Side-chain replacements in a nanobody against a Hanamia caeni protein

The target was the polymerase beta nucleotidyltransferase domain-containing protein from Hanamia caeni.

Target sequence: MKLVAIKMLPSTDHIISIIKKEQPYLESRYFIKHLDLYGSFAKQQQHSKSDVDLLYTTFPNGTMTLARLKSFENYLSQLLSIEKIELVNKQSVNPVIAKNLENYAISIF

Starting nanobody, numbered sequentially along the chain: QVQLVESGGGLVQAGGSLRLSCGASGTSISLYPMGWYRQASGKQRELVASILDDGSTAYADSVKGRFTISRDNAKNTVYLQMNSLKPEDTAVYYCKAIRYVSGRWVEYWGQGTQVTVSS

Computed backbone of the complex, before any changes:
Amino acid sequence: MKLVAIKMLPSTDHIISIIKKEQPYLESRYFIKHLDLYGSFAKQQQHSKSDVDLLYTTFPNGTMTLARLKSFENYLSQLLSIEKIELVNKQSVNPVIAKNLENYAISIF
Amino acid sequence: QVQLVESGGGLVQAGGSLRLSCGASGTSISLYPMGWYRQASGKQRELVASILDDGSTAYADSVKGRFTISRDNAKNTVYLQMNSLKPEDTAVYYCKAIRYVSGRWVEYWGQGTQVTVSS
Repeated sequence: MKLVAIKMLPSTDHIISIIKKEQPYLESRYFIKHLDLYGSFAKQQQHSKSDVDLLYTTFPNGTMTLARLKSFENYLSQLLSIEKIELVNKQSVNPVIAKNLENYAISIF
Repeated sequence: QVQLVESGGGLVQAGGSLRLSCGASGTSISLYPMGWYRQASGKQRELVASILDDGSTAYADSVKGRFTISRDNAKNTVYLQMNSLKPEDTAVYYCKAIRYVSGRWVEYWGQGTQVTVSS
């Protein structure tokens, strides 16, 4: 590896693998039932400043609080070494946007 | 070795109360989330109540206001107080713990305790 950057850009498969290993913790601590990857990482178009964009559902529905969401963002940011994590409740997504995302989103768990 | 032992299940009339206990060994209940789950015949297992490491709690909508999760750290035990029981609460109730072991999260489940609410 050339010493070009301090922080390497993770691959999409790497992100999925890391998060998948965390499923028991994410389910128990943040009540996450499903988690999908979308955005540039899901399209294989990511670059050094790309956000990691995730769609989540909870079980029971409606258990996410603002404080818990912030904690979840921070946890993933540290876990993945990525500064910007975007978390969107799948049930809150506009139907037109939801249809578009279904074309390329990748189920993590 | 983590062991979870549920107790307190049984047969009760609608409107009655039960208190479930989950005694834990091999792990501390205050370090990681603890939860009660239930599975009715022919249905998927569902979260009933959870208590997090910071002491905050979460409840399924169907039990909110009727059930209370709590813990006694000195006894390493998690409780589920179930009041105003309904026939719909009939299920096997399971205690769940998680622990980080050798680089990964591991789930532990008790064997379950049957709760039957008759009308």

All structures and outcomes below were computed, and none was checked by experiment.

Step 1. Applied to the starting nanobody, Y100→L in CDR3 was predicted to be beneficial for binding. Neither the tyrosine nor the leucine touched the target consistently, and the differences appeared elsewhere. Binder D53 and D54 made new contacts with target R29, and binder D61 formed a backbone hydrogen bond to target N61, while binder E46 and L47 lost touch with target F59 and P60, respectively. The local contacts did not explain the gain, which may have been indirect. The L100 variant became the parent sequence.

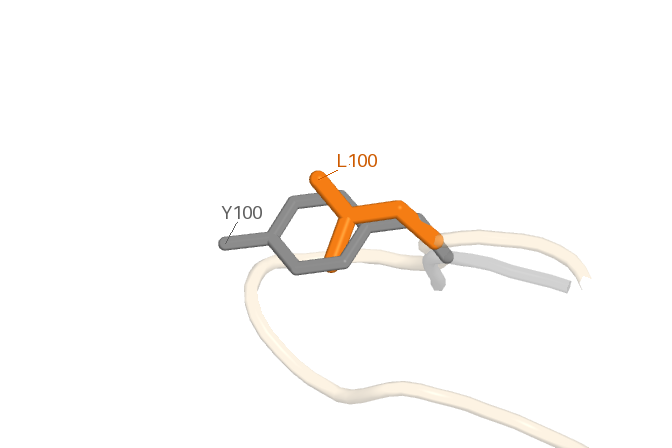
Y100→L, with the old side chain in gray and the new one in orange; target residues, blue in these close-ups, are too distant to appear here. Here and below, any dashes link polar atoms that lie close in one sampled model; some don't hold up in repeat predictions, and the text doesn't count them.

Step 2. The P33→V variant, altered in CDR1, was compared with the parent sequence, and its predicted binding was judged far worse. The proline had rested against target S28 and R29, whereas valine only grazed S28. The nanobody shifted, and although its framework found new contacts, binder D53 lost its salt bridge to target R29 and binder S50 left target F31. Proline's compact ring and constrained backbone probably helped seat this part of the binder, so it was kept.

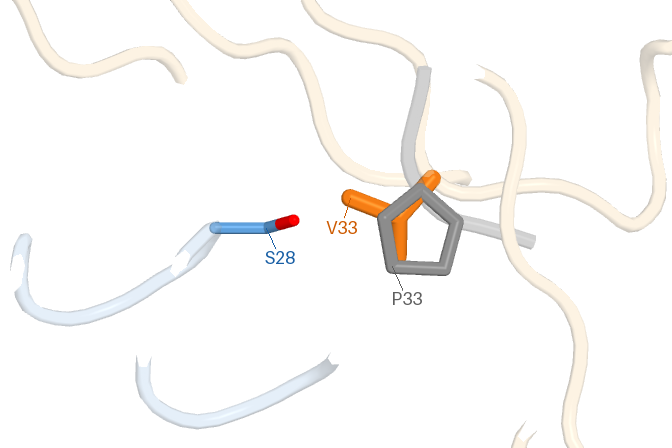
P33→V beside target S28, with the old binder laid onto the new pose.

Step 3. G103→F in CDR3 was expected to render the binder much less potent than the parent sequence. Neither residue had a lasting contact with the target, and the only loss noted was the packing of binder D53 against target R29. That hardly explained so large an effect. Glycine can adopt backbone angles that are unfavorable for other residues, and the loop may have depended on this freedom. G103 stayed.

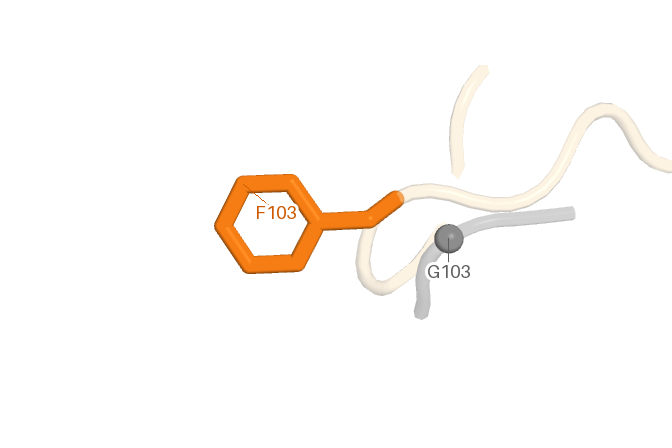
G103→F, with no target residue near enough to be drawn.

Step 4. The binder carrying L52→D in CDR2 underperformed the parent sequence by a wide margin in predicted binding. Leucine had lain against target R29 and F31, and with aspartate the complex could not be modelled reliably. An acid near an arginine might look attractive, but much of an arginine side chain is hydrocarbon. Together with the phenylalanine ring, it probably offered a nonpolar surface ill suited to a short, charged residue. The leucine was retained.

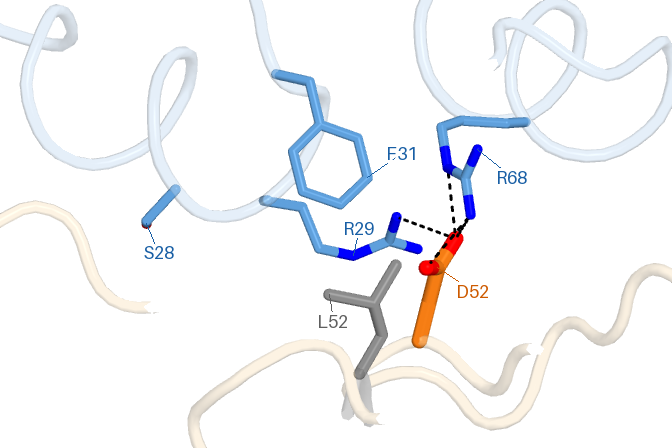
L52→D near target S28, R29, F31 and R68.

Step 5. The I98→L variant, altered in CDR3, was predicted to be a far worse binder than the parent sequence. Isoleucine had spanned target P24, Y25 and S28, but leucine reached only P24. The pose moved, and binder P33, S50 and D53 lost packing against target R29 or F31. Since these two side chains are isomers, the difference pointed to shape: isoleucine branches next to the backbone, and that apparently fitted the target helix better. The replacement was dropped.

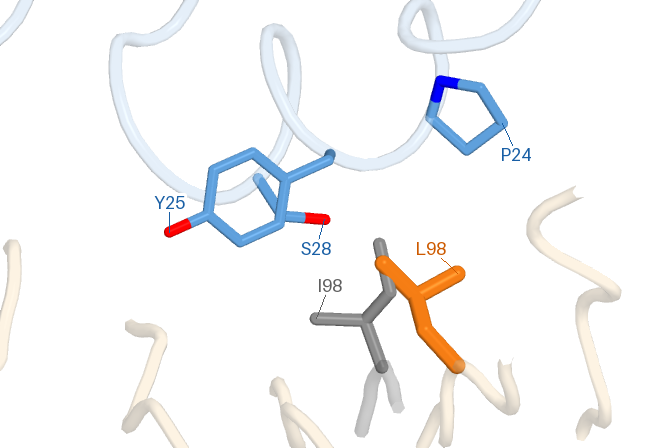
I98→L against target P24, Y25 and S28.

Step 6. W105→K in CDR3 was predicted to be highly detrimental to binding. Tryptophan had covered target E22, P24 and Y25 and hydrogen-bonded to E22. Lysine formed a salt bridge with E22 and still touched Y25, but no longer covered P24. The binder settled differently, gaining framework contacts while its P33 left target S28 and its L47 left target F31. An exposed ion pair was evidently a poor substitute for a broad aromatic face, and the parent sequence stood.

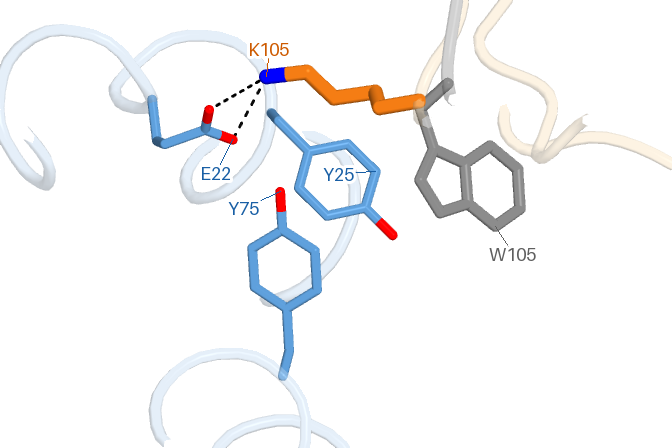
W105→K near target E22, Y25 and Y75, with the old binder laid onto the new pose.

Step 7. Set against the parent sequence, the I98→H variant was judged far worse in computed binding. Of the patch formed by target P24, Y25 and S28, histidine retained only Y25. The pose shifted, bringing binder S50 onto target S28 but taking binder P33 off it. A flat, polar ring seemed unable to fill the space as isoleucine had, so I98 remained.

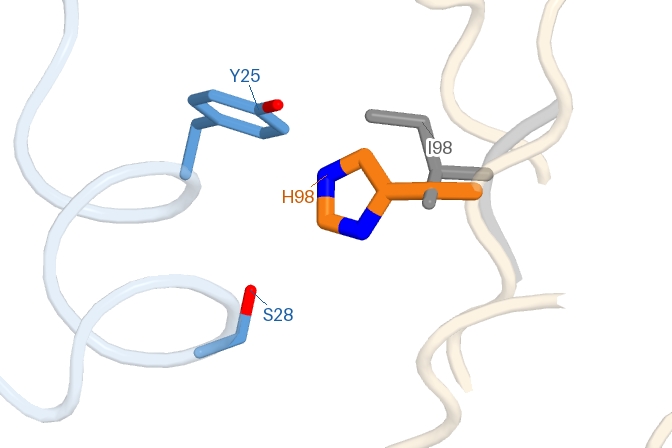
I98→H near target Y25 and S28, with the old binder laid onto the new pose.

Step 8. W105→Y was expected to make the binder more potent than the parent sequence. Tyrosine preserved the packing against target E22, P24 and Y25, and exchanged the hydrogen bond to E22 for one to the backbone of target K21. In the shifted pose, binder Y37 and S50 hydrogen-bonded to target S28, and binder L47 moved from target F31 to F59. Binder D53 gave up its salt bridge to target R29, which therefore appeared dispensable in this pose. The smaller ring may have allowed better seating while keeping the coverage that lysine had lost. Y105 joined L100 in the parent sequence.

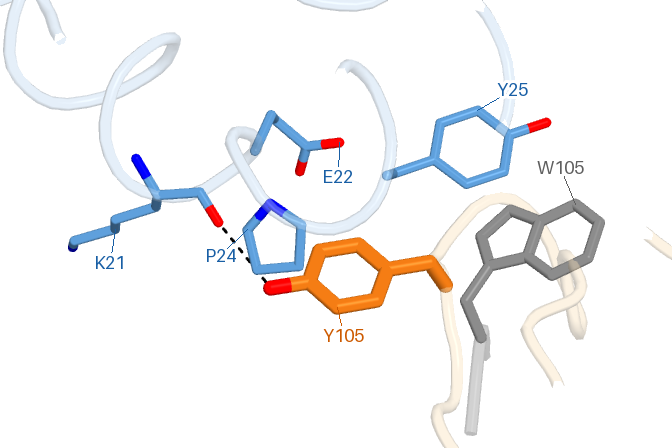
W105→Y beside target K21, E22, P24 and Y25, with the old binder laid onto the new pose.

Step 9. With A58→M in CDR2, the binder fell far short of the parent sequence in predicted binding. The alanine methyl group had sat against target F31, and the methionine variant yielded no dependable placement on the target. Both residues are nonpolar, so crowding was the likelier cause: there may have been little room beside the F31 ring for a longer chain. Alanine was kept.

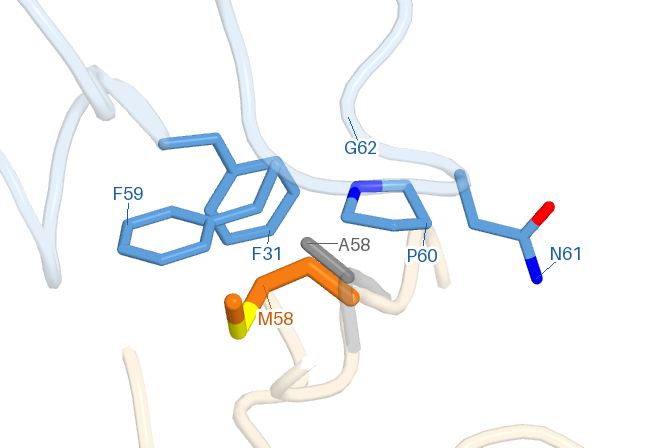
A58→M near target F31, F59, P60, N61 and G62.

Step 10. The Y105→G variant was modelled as a much poorer binder than the parent sequence. Removing the ring abolished the hydrogen bond to target K21 and the packing against E22 and P24, leaving only glancing contact with target Y25 and Y75. New hydrogen bonds from binder Y37 and K96 to the backbone of target P24 did not make up for this. Taken with steps 6 and 8, the result suggested that position 105 needed an aromatic surface. The tyrosine stayed.

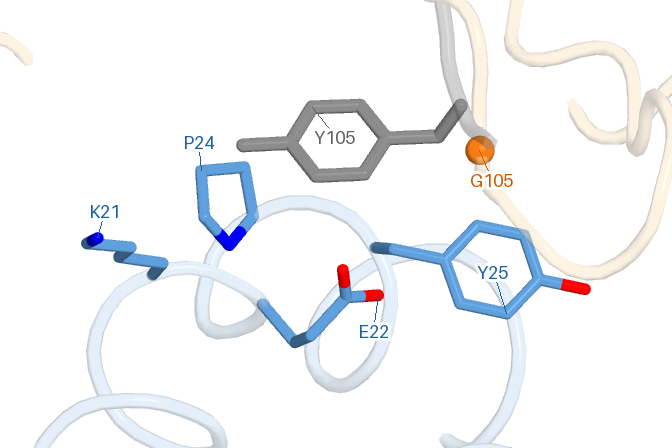
Y105→G beside target K21, E22, P24 and Y25.

Step 11. In CDR2, S56→E was predicted to be very harmful to binding. Serine had nestled against target F31 and hydrogen-bonded to target R68. Glutamate could in principle have paired with that arginine, but the resulting complex was too uncertain to interpret. Its extra length and charge may have been hard to accommodate next to F31. The parent sequence kept S56.

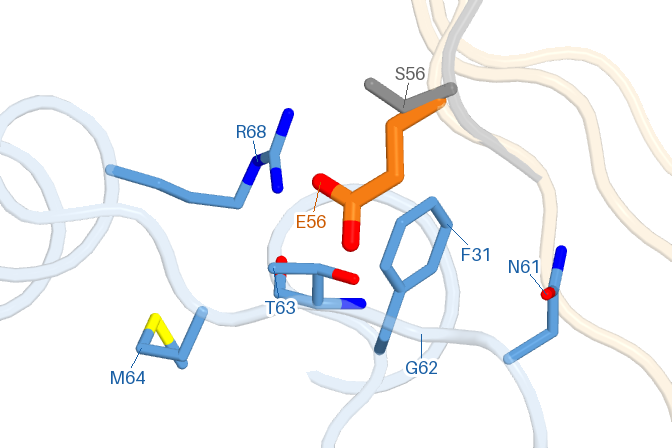
S56→E near target F31, N61 and R68, with the variant laid onto the earlier design's pose.

Step 12. The L52→D variant, now made from the parent sequence containing Y105, was judged far worse in predicted binding. In this pose leucine touched target R68 as well as R29 and F31. Even with these arginines nearby, aspartate again gave no trustworthy model of the complex. This strengthened the inference from step 4 that nonpolar packing mattered more here than complementary charge, and L52 was retained.

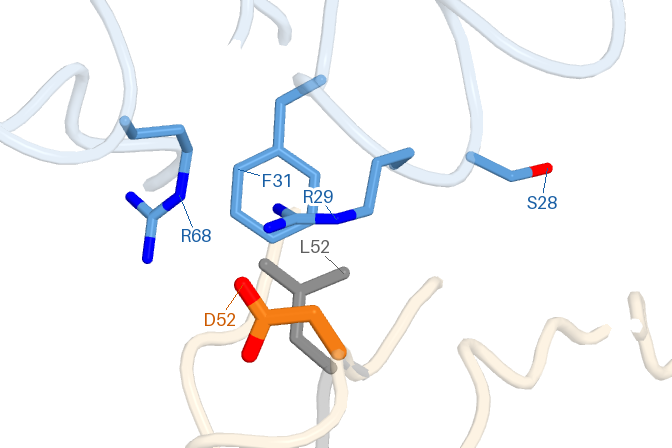
L52→D near target S28, R29, F31 and R68, with the variant laid onto the earlier design's pose.

Step 13. I98→L, also repeated in the Y105 background, was expected to leave the binder much less potent than the parent sequence. This time leucine held on to target Y25 but lost P24 and S28. The hydrogen bonds from binder Y37 to target S28 and from binder Y105 to target K21 also disappeared. In both backgrounds leucine covered only part of the patch, which supported a specific need for the shape of isoleucine. I98 stayed.

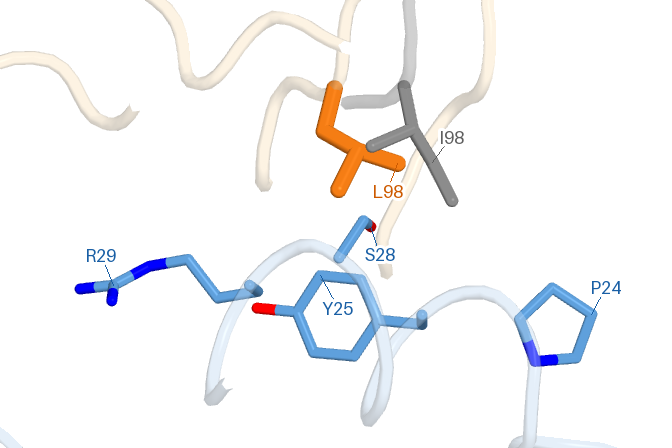
I98→L near target P24, Y25, S28 and R29.

Step 14. The binder carrying P33→W greatly underperformed the parent sequence in the prediction. Proline had fitted against target S28 and R29, while the tryptophan variant could not be placed with any certainty. The large indole may have obstructed the approach to the target. Because the much smaller valine had also fared badly, bulk was unlikely to be the whole explanation, and proline's own geometry probably mattered. It was kept.

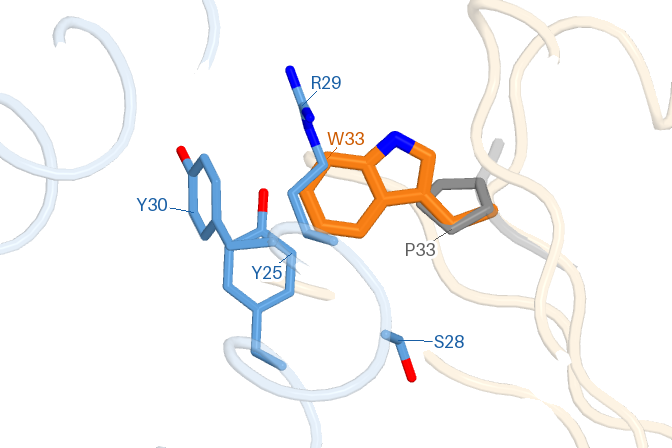
P33→W near target Y25, S28, R29 and Y30, with the variant laid onto the earlier design's pose.

Step 15. The S50→N variant, altered in CDR2, was predicted to be a better binder than the parent sequence. Serine had hydrogen-bonded to the backbone of target S28. Asparagine bonded instead to the backbone of target E27, while keeping the contact with target F31, and binder Y37 gained packing against E27. The slightly longer amide seemed to reach a well-placed partner without crowding its neighbors. N50 was carried forward in the parent sequence.

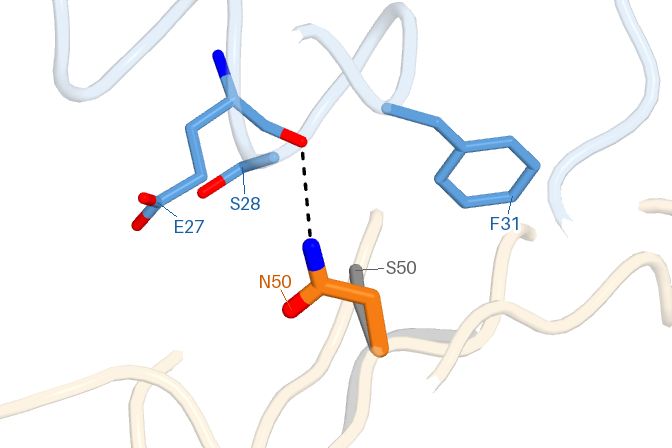
S50→N beside target E27, S28 and F31.

Step 16. Applied to this parent sequence, N50→H was predicted to be detrimental to binding. Histidine kept the hydrogen bond to the backbone of target E27 and the contact with F31, and added packing against E27 and S28. However, binder Y37 and L47 both lost their hold on E27, including the hydrogen bond from Y37. The larger ring apparently gained its contacts at the expense of these framework residues, so asparagine remained.

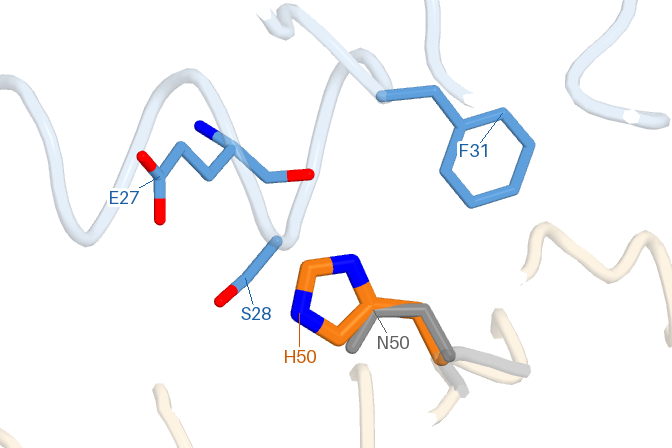
N50→H beside target E27, S28 and F31.

The best design overall was that of step 15, carrying S50→N + Y100→L + W105→Y. It was predicted to bind far better than the starting nanobody, and its interface was modelled with confidence.

Final sequence: QVQLVESGGGLVQAGGSLRLSCGASGTSISLYPMGWYRQASGKQRELVANILDDGSTAYADSVKGRFTISRDNAKNTVYLQMNSLKPEDTAVYYCKAIRLVSGRYVEYWGQGTQVTVSS

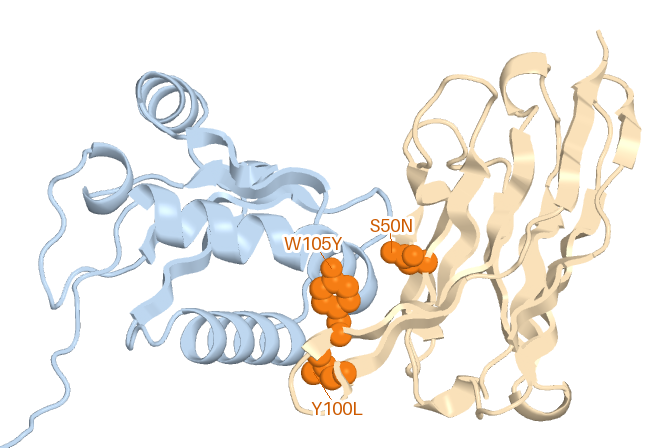
The whole final complex, with the target in pale blue, the binder in pale orange and the side chains that differ from the start as orange spheres.

Along the target helix from K21 to S28, the predictions favored an aromatic residue at binder position 105, with tyrosine the best tried, and isoleucine at 98. Binder L100 lay against target Y25 and Y75 in the final model, although it had made no steady contact when introduced. Binder Y37, N50 and K96 supplied hydrogen bonds to target E27 or S28, and at position 50 a medium-sized amide was preferred to serine or histidine.

Around target R29, F31 and R68, the predictions favored a close fit from the binder: proline at 33, nonpolar leucine at 52, and small residues at 56 and 58. The final model also included salt bridges from binder D54 to target R68 and from binder D61 to target K33, along with contacts to target F59, P60 and N61, but no replacement tested these directly. The changes to avoid were trading a well-fitted side chain for a charged one at 52, 56 or 105, adding bulk at 33 or 58, altering the shape at 98, and putting a large ring in place of G103.